Fitting a helical minibinder to ATP synthase subunit delta

The site posed a problem of mixed chemistry: leucine, valine and phenylalanine side chains that favor burial lay among glutamines and glutamates that need water or polar partners. The target was ATP synthase subunit delta from Legionellales, possibly a single domain of it. None of these binders was made or assayed, and all structures and binding effects were computed.

Target sequence: MSDSTTIARPYAKAIFEHALAEKKLSEWSEYLTLLAQVVLTPQATQFIANPASTDEQQIELLIEVCGSKFKKNDALNNLIKLLTTNKRLMLLPEIEALYEVYRAEQEKILEVDVVSYSELTPAQQQRLSESLSQRLSRKVSLKISIDPSLLGGALIRAGDLVIDGSVRGKLNMLGTSLAA

Starting binder, 67 residues: MEIERIIEELKRYIRRVEKKKKKKGSSKDGVQVEIEIKILKWLFRKLKNFGGNSFFLKIVADILKNL

Backbone model:
Amino acid sequence: MSDSTTIARPYAKAIFEHALAEKKLSEWSEYLTLLAQVVLTPQATQFIANPASTDEQQIELLIEVCGSKFKKNDALNNLIKLLTTNKRLMLLPEIEALYEVYRAEQEKILEVDVVSYSELTPAQQQRLSESLSQRLSRKVSLKISIDPSLLGGALIRAGDLVIDGSVRGKLNMLGTSLAA
Amino acid sequence: MEIERIIEELKRYIRRVEKKKKKKGSSKDGVQVEIEIKILKWLFRKLKNFGGNSFFLKIVADILKNL
């Protein structure tokens, strides 16, 4: 892993998490692709590298070239300001590349472990899959197993997310709350 | 006079790049050329607005030399 990749990764991670939370992964791909293209354009590279250019001029260049969408987006303007002030505009191609890795991983079909008290009918499986896909904003594939100790319902594991909708889980939560 | 010469040279270069864009259309190459045009037009506006500002004049001159 190169030194530039190490420095770029926190920026890419932060941008990815912001874009995911707002459900704007596609839009941020467009923003980062355009920014990377601009800074790699020789005329922009020469301007940014010139020690006489100011942070304000570099920020203006990027915002004006990228257009009206950039002017209205506070998070994007703040990113440009942050990178410019830290003299890290030239990391934008690496930031974009790392962002796209995070996005590709997010958009893979998510395998969801479902431990159910009883067998799920195909209709129940389809409804669960659709509900989880909607909630998680991803395509899901269910991996179903049976555990009668749940006493009813289901336990769902999707990456770091755990949804315990079992009767056993509800009884455990009630017991914990009463003991506190 | 020198400023006017550099302005006219930049203007001619922008026109050449615009012709290149028309040949490329909306492809990825066309998008890259469009970005180049926007950068050059931004520099052109700065050069016109600040006139004899030696910084922008020097930047544009260096860019034109490297073509």

The binder met the target with its second and third helices. Each candidate was built from the best design so far, called the reference, and compared with it. All changes were in the binder.

The first candidate had valine in place of both Ile59 and Ile63, third-helix residues that touched the target's Asn50 and Gln43, respectively. With these swapped in, the binder was predicted to bind about like the reference, which was retained. Val59 lay against the target's Phe47 and Val63 still met Gln43, so the shorter branched side chains apparently sufficed here.

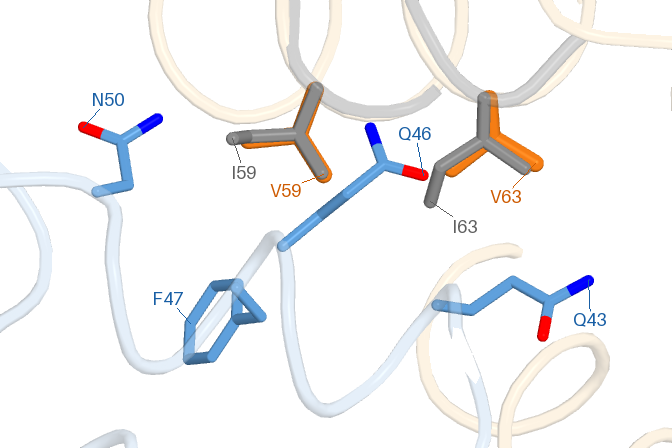
Valine in place of Ile59 and Ile63 near target Gln43, Phe47 and Asn50, with old side chains gray, new ones orange and target residues blue. Dashes in these pictures mark polar contacts in a single prediction; the description keeps to bonds found in a majority of the models.

Next came methionine in place of Ile35 and Ile39, and arginine in place of Glu36, all on the second helix. Ile35 had touched the target's Leu34, Gln37 and Val38; Ile39 its Thr41, Gln43, Leu61 and Val65; and Glu36 had hydrogen-bonded to Gln43. The predicted binding verdict was much worse. No reliable pose emerged. Flexible methionines may have fitted poorly, or the charge reversal may have disrupted the Gln43 contact.

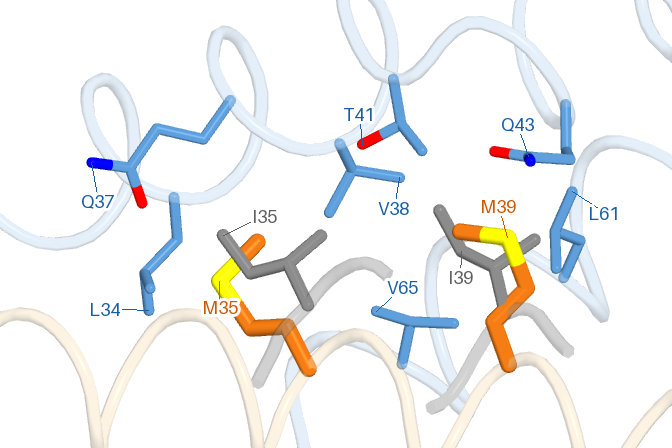
Methionine in place of Ile35 and Ile39, with target Leu34, Val38, Leu61 and Val65.

The third candidate carried glutamate in place of first-helix Tyr13, leucine in place of Ile35, and glutamine in place of terminal Leu67. Tyr13 and Leu67 had only grazed the target's Gln43, while Ile35 covered Leu34, Gln37 and Val38. This variant was modelled as a far better binder and became the reference. Leu35 kept the same partners, Glu13 made no lasting contact, and Gln67 hydrogen-bonded to Gln43, although the binder's Phe55 lost contacts. Pairing amide with amide plausibly helped, but no change was tested alone.

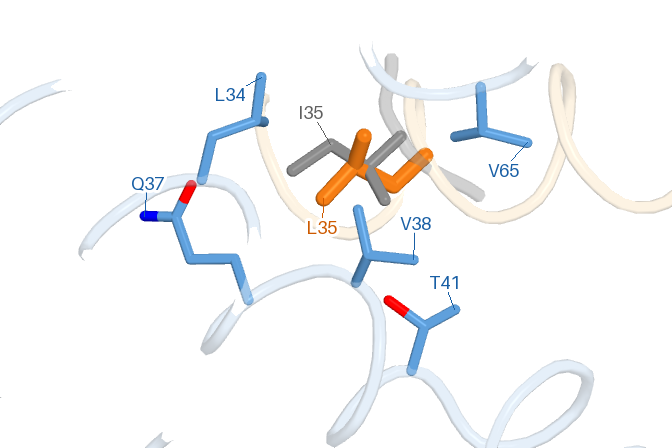
Leucine in place of Ile35, with target Leu34, Gln37 and Val38.

Another candidate combined leucine in place of Lys38, glutamate in place of Leu43, and tyrosine in place of Phe56. Lys38 had rested on the target's Val65, Leu43 on Phe47, and Phe56 on Phe47 and Gln57. With these applied, computed binding dropped sharply. The binder found no dependable placement, perhaps because a carboxylate beside the Phe47 ring would lose water without gaining a partner.

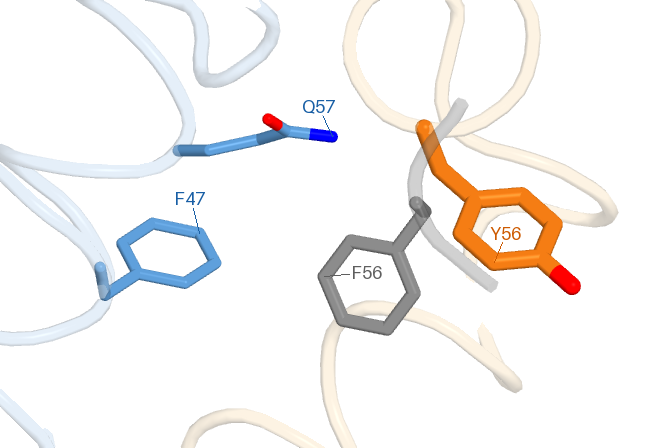
Tyrosine in place of Phe56, overlaid on the earlier pose, with target Phe47 and Gln57.

Valine in place of Ile59 then returned, with leucine in place of Gln67. Ile59 by now spanned the target's Phe47, Asn50, Ala52 and Ser53, and Gln67 held its bond to Gln43. In predicted standing, this pair underperformed the reference. Val59 no longer reached Ser53, and Leu67 could not hydrogen-bond. Since Val59 had been tolerated earlier, the lost bond seemed the likelier cost, despite a new one between binder Asp62 and target Asn50.

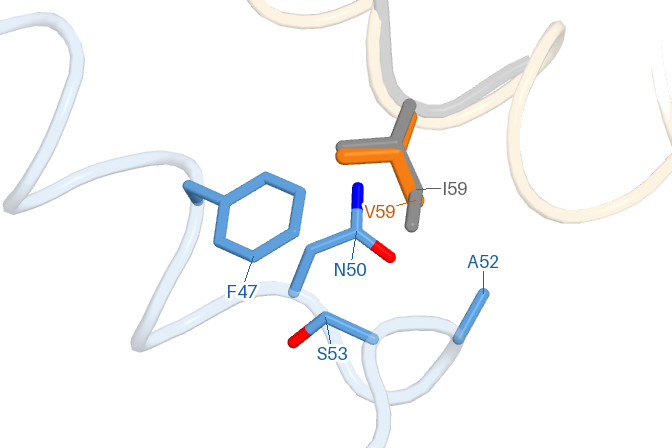
Valine in place of Ile59, with target Phe47, Asn50, Ala52 and Ser53.

The sixth candidate used histidine in place of Gln32, which hydrogen-bonded to the target's Thr41, and threonine in place of Ile59, which covered Phe47, Asn50, Ala52 and Ser53. When these went in, expected affinity fell steeply. His32 merely brushed Gln37. Thr59 bonded to Asn50 but gave up Ala52 and Ser53, so its hydroxyl apparently did not repay the losses at the two positions.

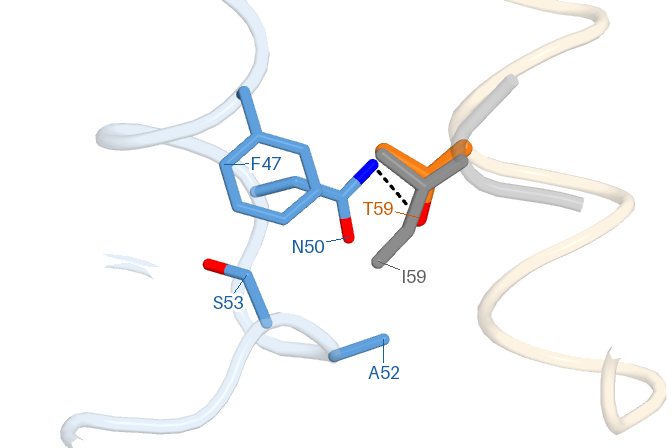
Threonine in place of Ile59, with target Phe47, Asn50, Ala52 and Ser53.

Valine in place of Ile39 came next, with tryptophan in place of Phe50 on the same helix. Ile39 had touched the target's Thr41, Gln43, Ala44, Leu61 and Val65, whereas Phe50 had no stable partner. The binder ended up stronger in the prediction and became the reference. Val39 kept all but Thr41, and Trp50 reached the target's Gln57 and Glu60. The binder's Trp42 gained Val65 and a hydrogen bond to Glu64, while its Gln32 lost the Thr41 bond. The larger ring probably extended the interface, and valine may have let the helix settle differently.

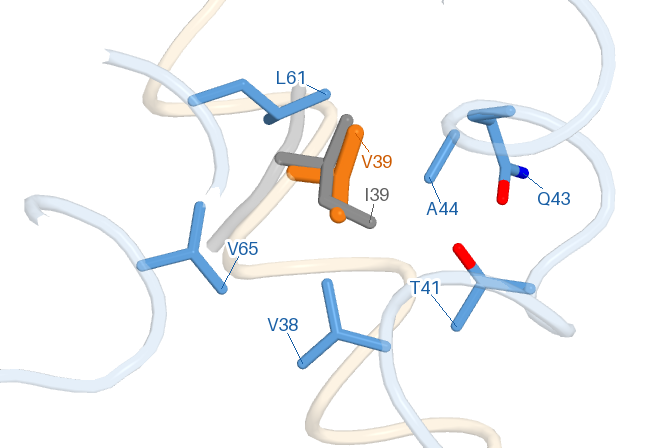
Valine in place of Ile39, with target Gln43, Ala44, Leu61 and Val65.

The following candidate had leucine in place of Asp62, which skimmed the target's Gln46 and Asn50, and phenylalanine in place of Ile63, which sat on Gln43 and Phe47. The computed verdict was that binding worsened greatly. Leu62 hardly reached Gln46, Phe63 made no steady contact, and the binder's Gln67 lost its bond to Gln43. The ring may have been too bulky for the space isoleucine filled.

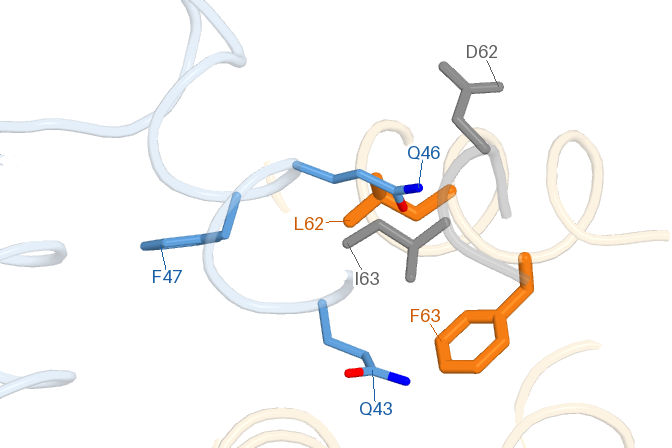
Phenylalanine in place of Ile63 and leucine in place of Asp62, with the old binder overlaid on the new pose near target Gln43, Gln46 and Phe47.

The ninth candidate brought phenylalanine in place of Val31, arginine in place of Glu36, and glutamate in place of Leu40. Val31 had grazed the target's Gln37, Leu40 had touched Gln43, and Glu36 had bonded to Gln43 while lying against Thr41 and Pro42. This variant was predicted to be a far poorer binder than the reference. Its pose was unresolved, as with the earlier Arg36 candidate, which cast suspicion on arginine without isolating it.

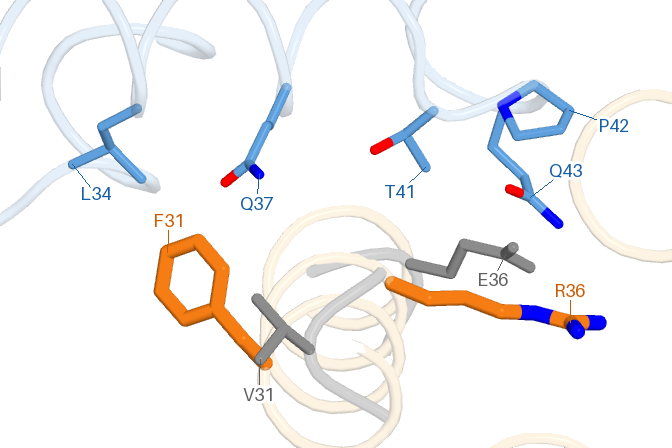
Arginine in place of Glu36 and phenylalanine in place of Val31, with target Gln37, Thr41, Pro42 and Gln43.

Histidine in place of Val39 was then paired with serine in place of Trp50. Val39 had nestled among the target's Gln43, Ala44, Leu61 and Val65, and Trp50 had covered Gln57 and Glu60. With both applied, modelled binding went far down. No trustworthy pose remained. A polar ring probably suited the largely nonpolar hollow badly, and serine offered little surface.

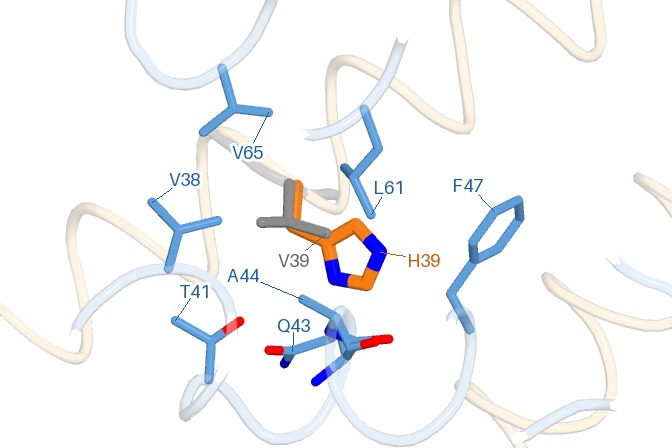
Histidine in place of Val39, overlaid on the earlier pose, with target Ala44, Leu61 and Val65.

Serine in place of Trp50 also appeared with leucine in place of Ile63, altering the residues on the target's Gln57 and Glu60, and on its Gln43 and Phe47. This set ranked below the reference in predicted binding. Ser50 made no lasting contact, Leu63 lost Phe47, and the binder's Trp42 and Lys46 lost their polar links to Glu64. A pose survived, however, suggesting that His39 had driven the preceding collapse.

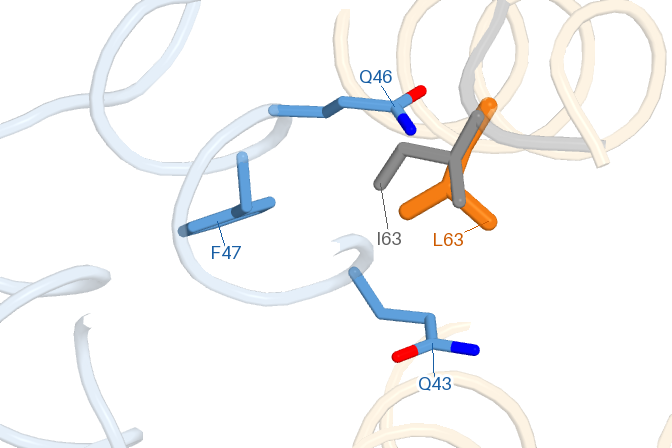
Leucine in place of Ile63, with target Gln43, Gln46 and Phe47.

The twelfth candidate had lysine in place of Trp50, the partner of the target's Gln57 and Glu60, and arginine in place of Ile59, which covered Phe47, Asn50, Ala52 and Ser53. Predicted affinity fell. Arg59 kept those contacts and hydrogen-bonded to Ser53, Gln57 and the Ala52 backbone, but Lys50 found no steady partner, even with Glu60 available. Exposed hydrogen bonds compete with water and may not have offset the missing tryptophan.

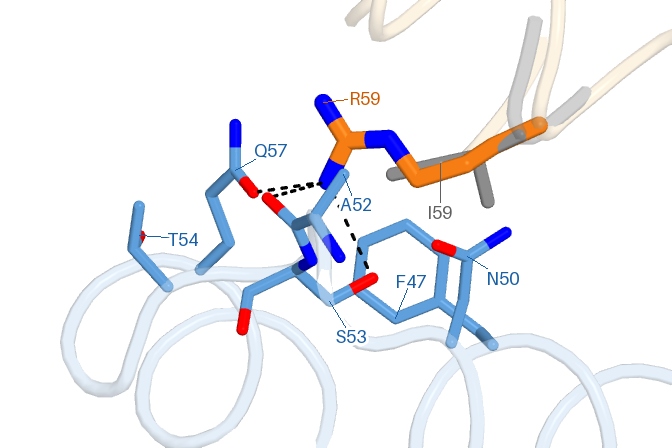
Arginine in place of Ile59, with target Asn50, Ala52, Ser53 and Gln57.

Glutamate in place of both Leu43 and Asp62 followed. Leu43 had leaned on the target's Phe47, while Asp62 had scarcely met Gln46 and Asn50. The binder ended up much weaker by prediction. As with the earlier Glu43 candidate, it had no convincing pose. Because the Asp62 change was conservative, charge beside Phe47 was the likelier cause.

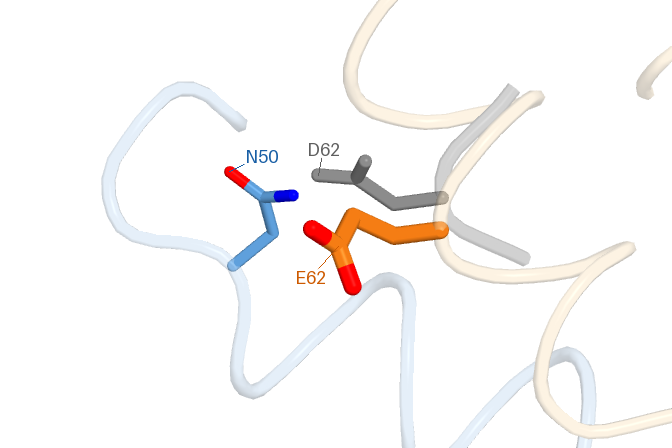
Glutamate in place of Asp62, with target Asn50.

Another candidate joined methionine in place of Glu36, phenylalanine in place of Leu43, and valine in place of Ile63. Glu36 had bonded to the target's Gln43, and both nonpolar residues had touched Phe47. The predicted verdict was worse binding. Met36 kept its neighbors without the bond, Phe43 touched Phe47 and Gln43, and Val63 traded Phe47 for Gln46, while the binder's Asn66 lost its bond to Gln46. The missing hydrogen bonds offered a plausible explanation.

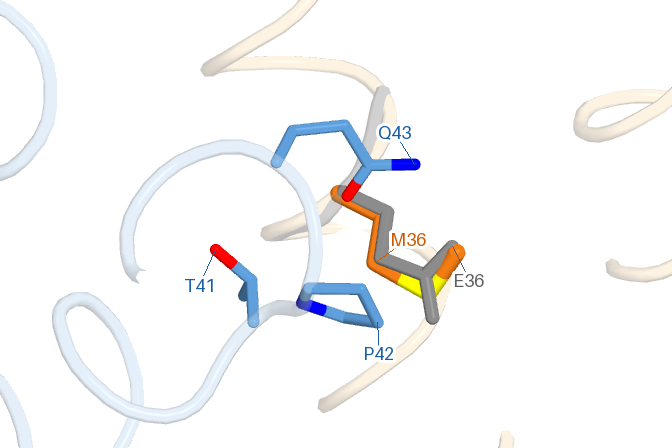
Methionine in place of Glu36, with target Thr41, Pro42 and Gln43.

Methionine in place of Phe55, which touched the target's Ala52, was combined with alanine in place of Ile63, which touched Gln43 and Phe47. This variant was computed to be a poorer binder than the reference. Met55 still met Ala52, but Ala63 only brushed Gln43 and Gln46, probably being too short to cover Phe47.

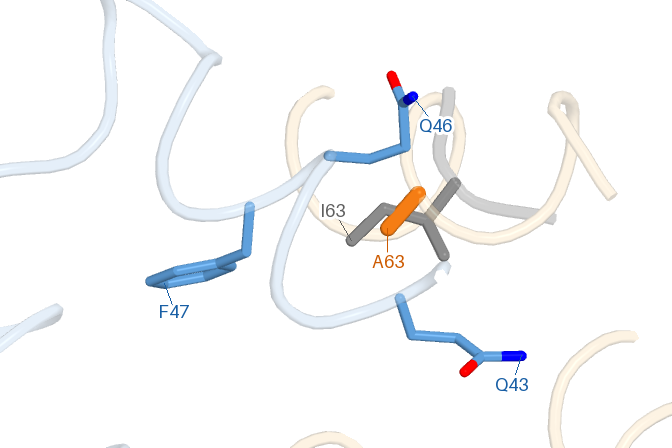
Alanine in place of Ile63, with target Gln43, Gln46 and Phe47.

The best design was the seventh candidate, carrying Glu13, Leu35, Val39, Trp50 and Gln67. It had a confidently modelled interface and was predicted to bind far better than the start.

Final sequence: MEIERIIEELKREIRRVEKKKKKKGSSKDGVQVELEIKVLKWLFRKLKNWGGNSFFLKIVADILKNQ

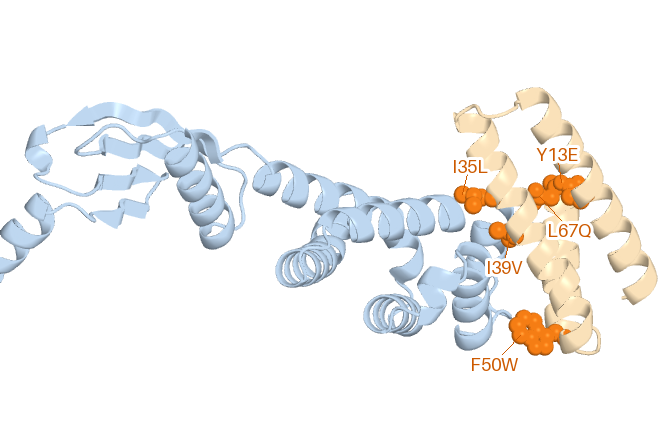
The final complex, with the target pale blue, the binder pale orange, and side chains differing from the start as orange spheres.

The predictions favored compact nonpolar side chains over the target's hydrophobic patches: Leu35 on Leu34 and Val38, Val39 against Leu61 and Val65, and Leu43, Ile59 and Ile63 around Phe47, joined by Phe56. Large aromatics suited the acidic flank, where the binder's Trp42 and Trp50 lay along Glu60 and its Lys46 formed salt bridges with Glu60 and Glu64. The target's glutamines favored hydrogen-bonding partners, with the binder's Glu36 and Gln67 on Gln43 and its Asn66 on Gln46. Although changes were only tested in groups, the predictions argued against arginine at binder position 36, a polar ring at 39, a carboxylate at 43, giving up tryptophan at 50, and either an aromatic ring or alanine at 63.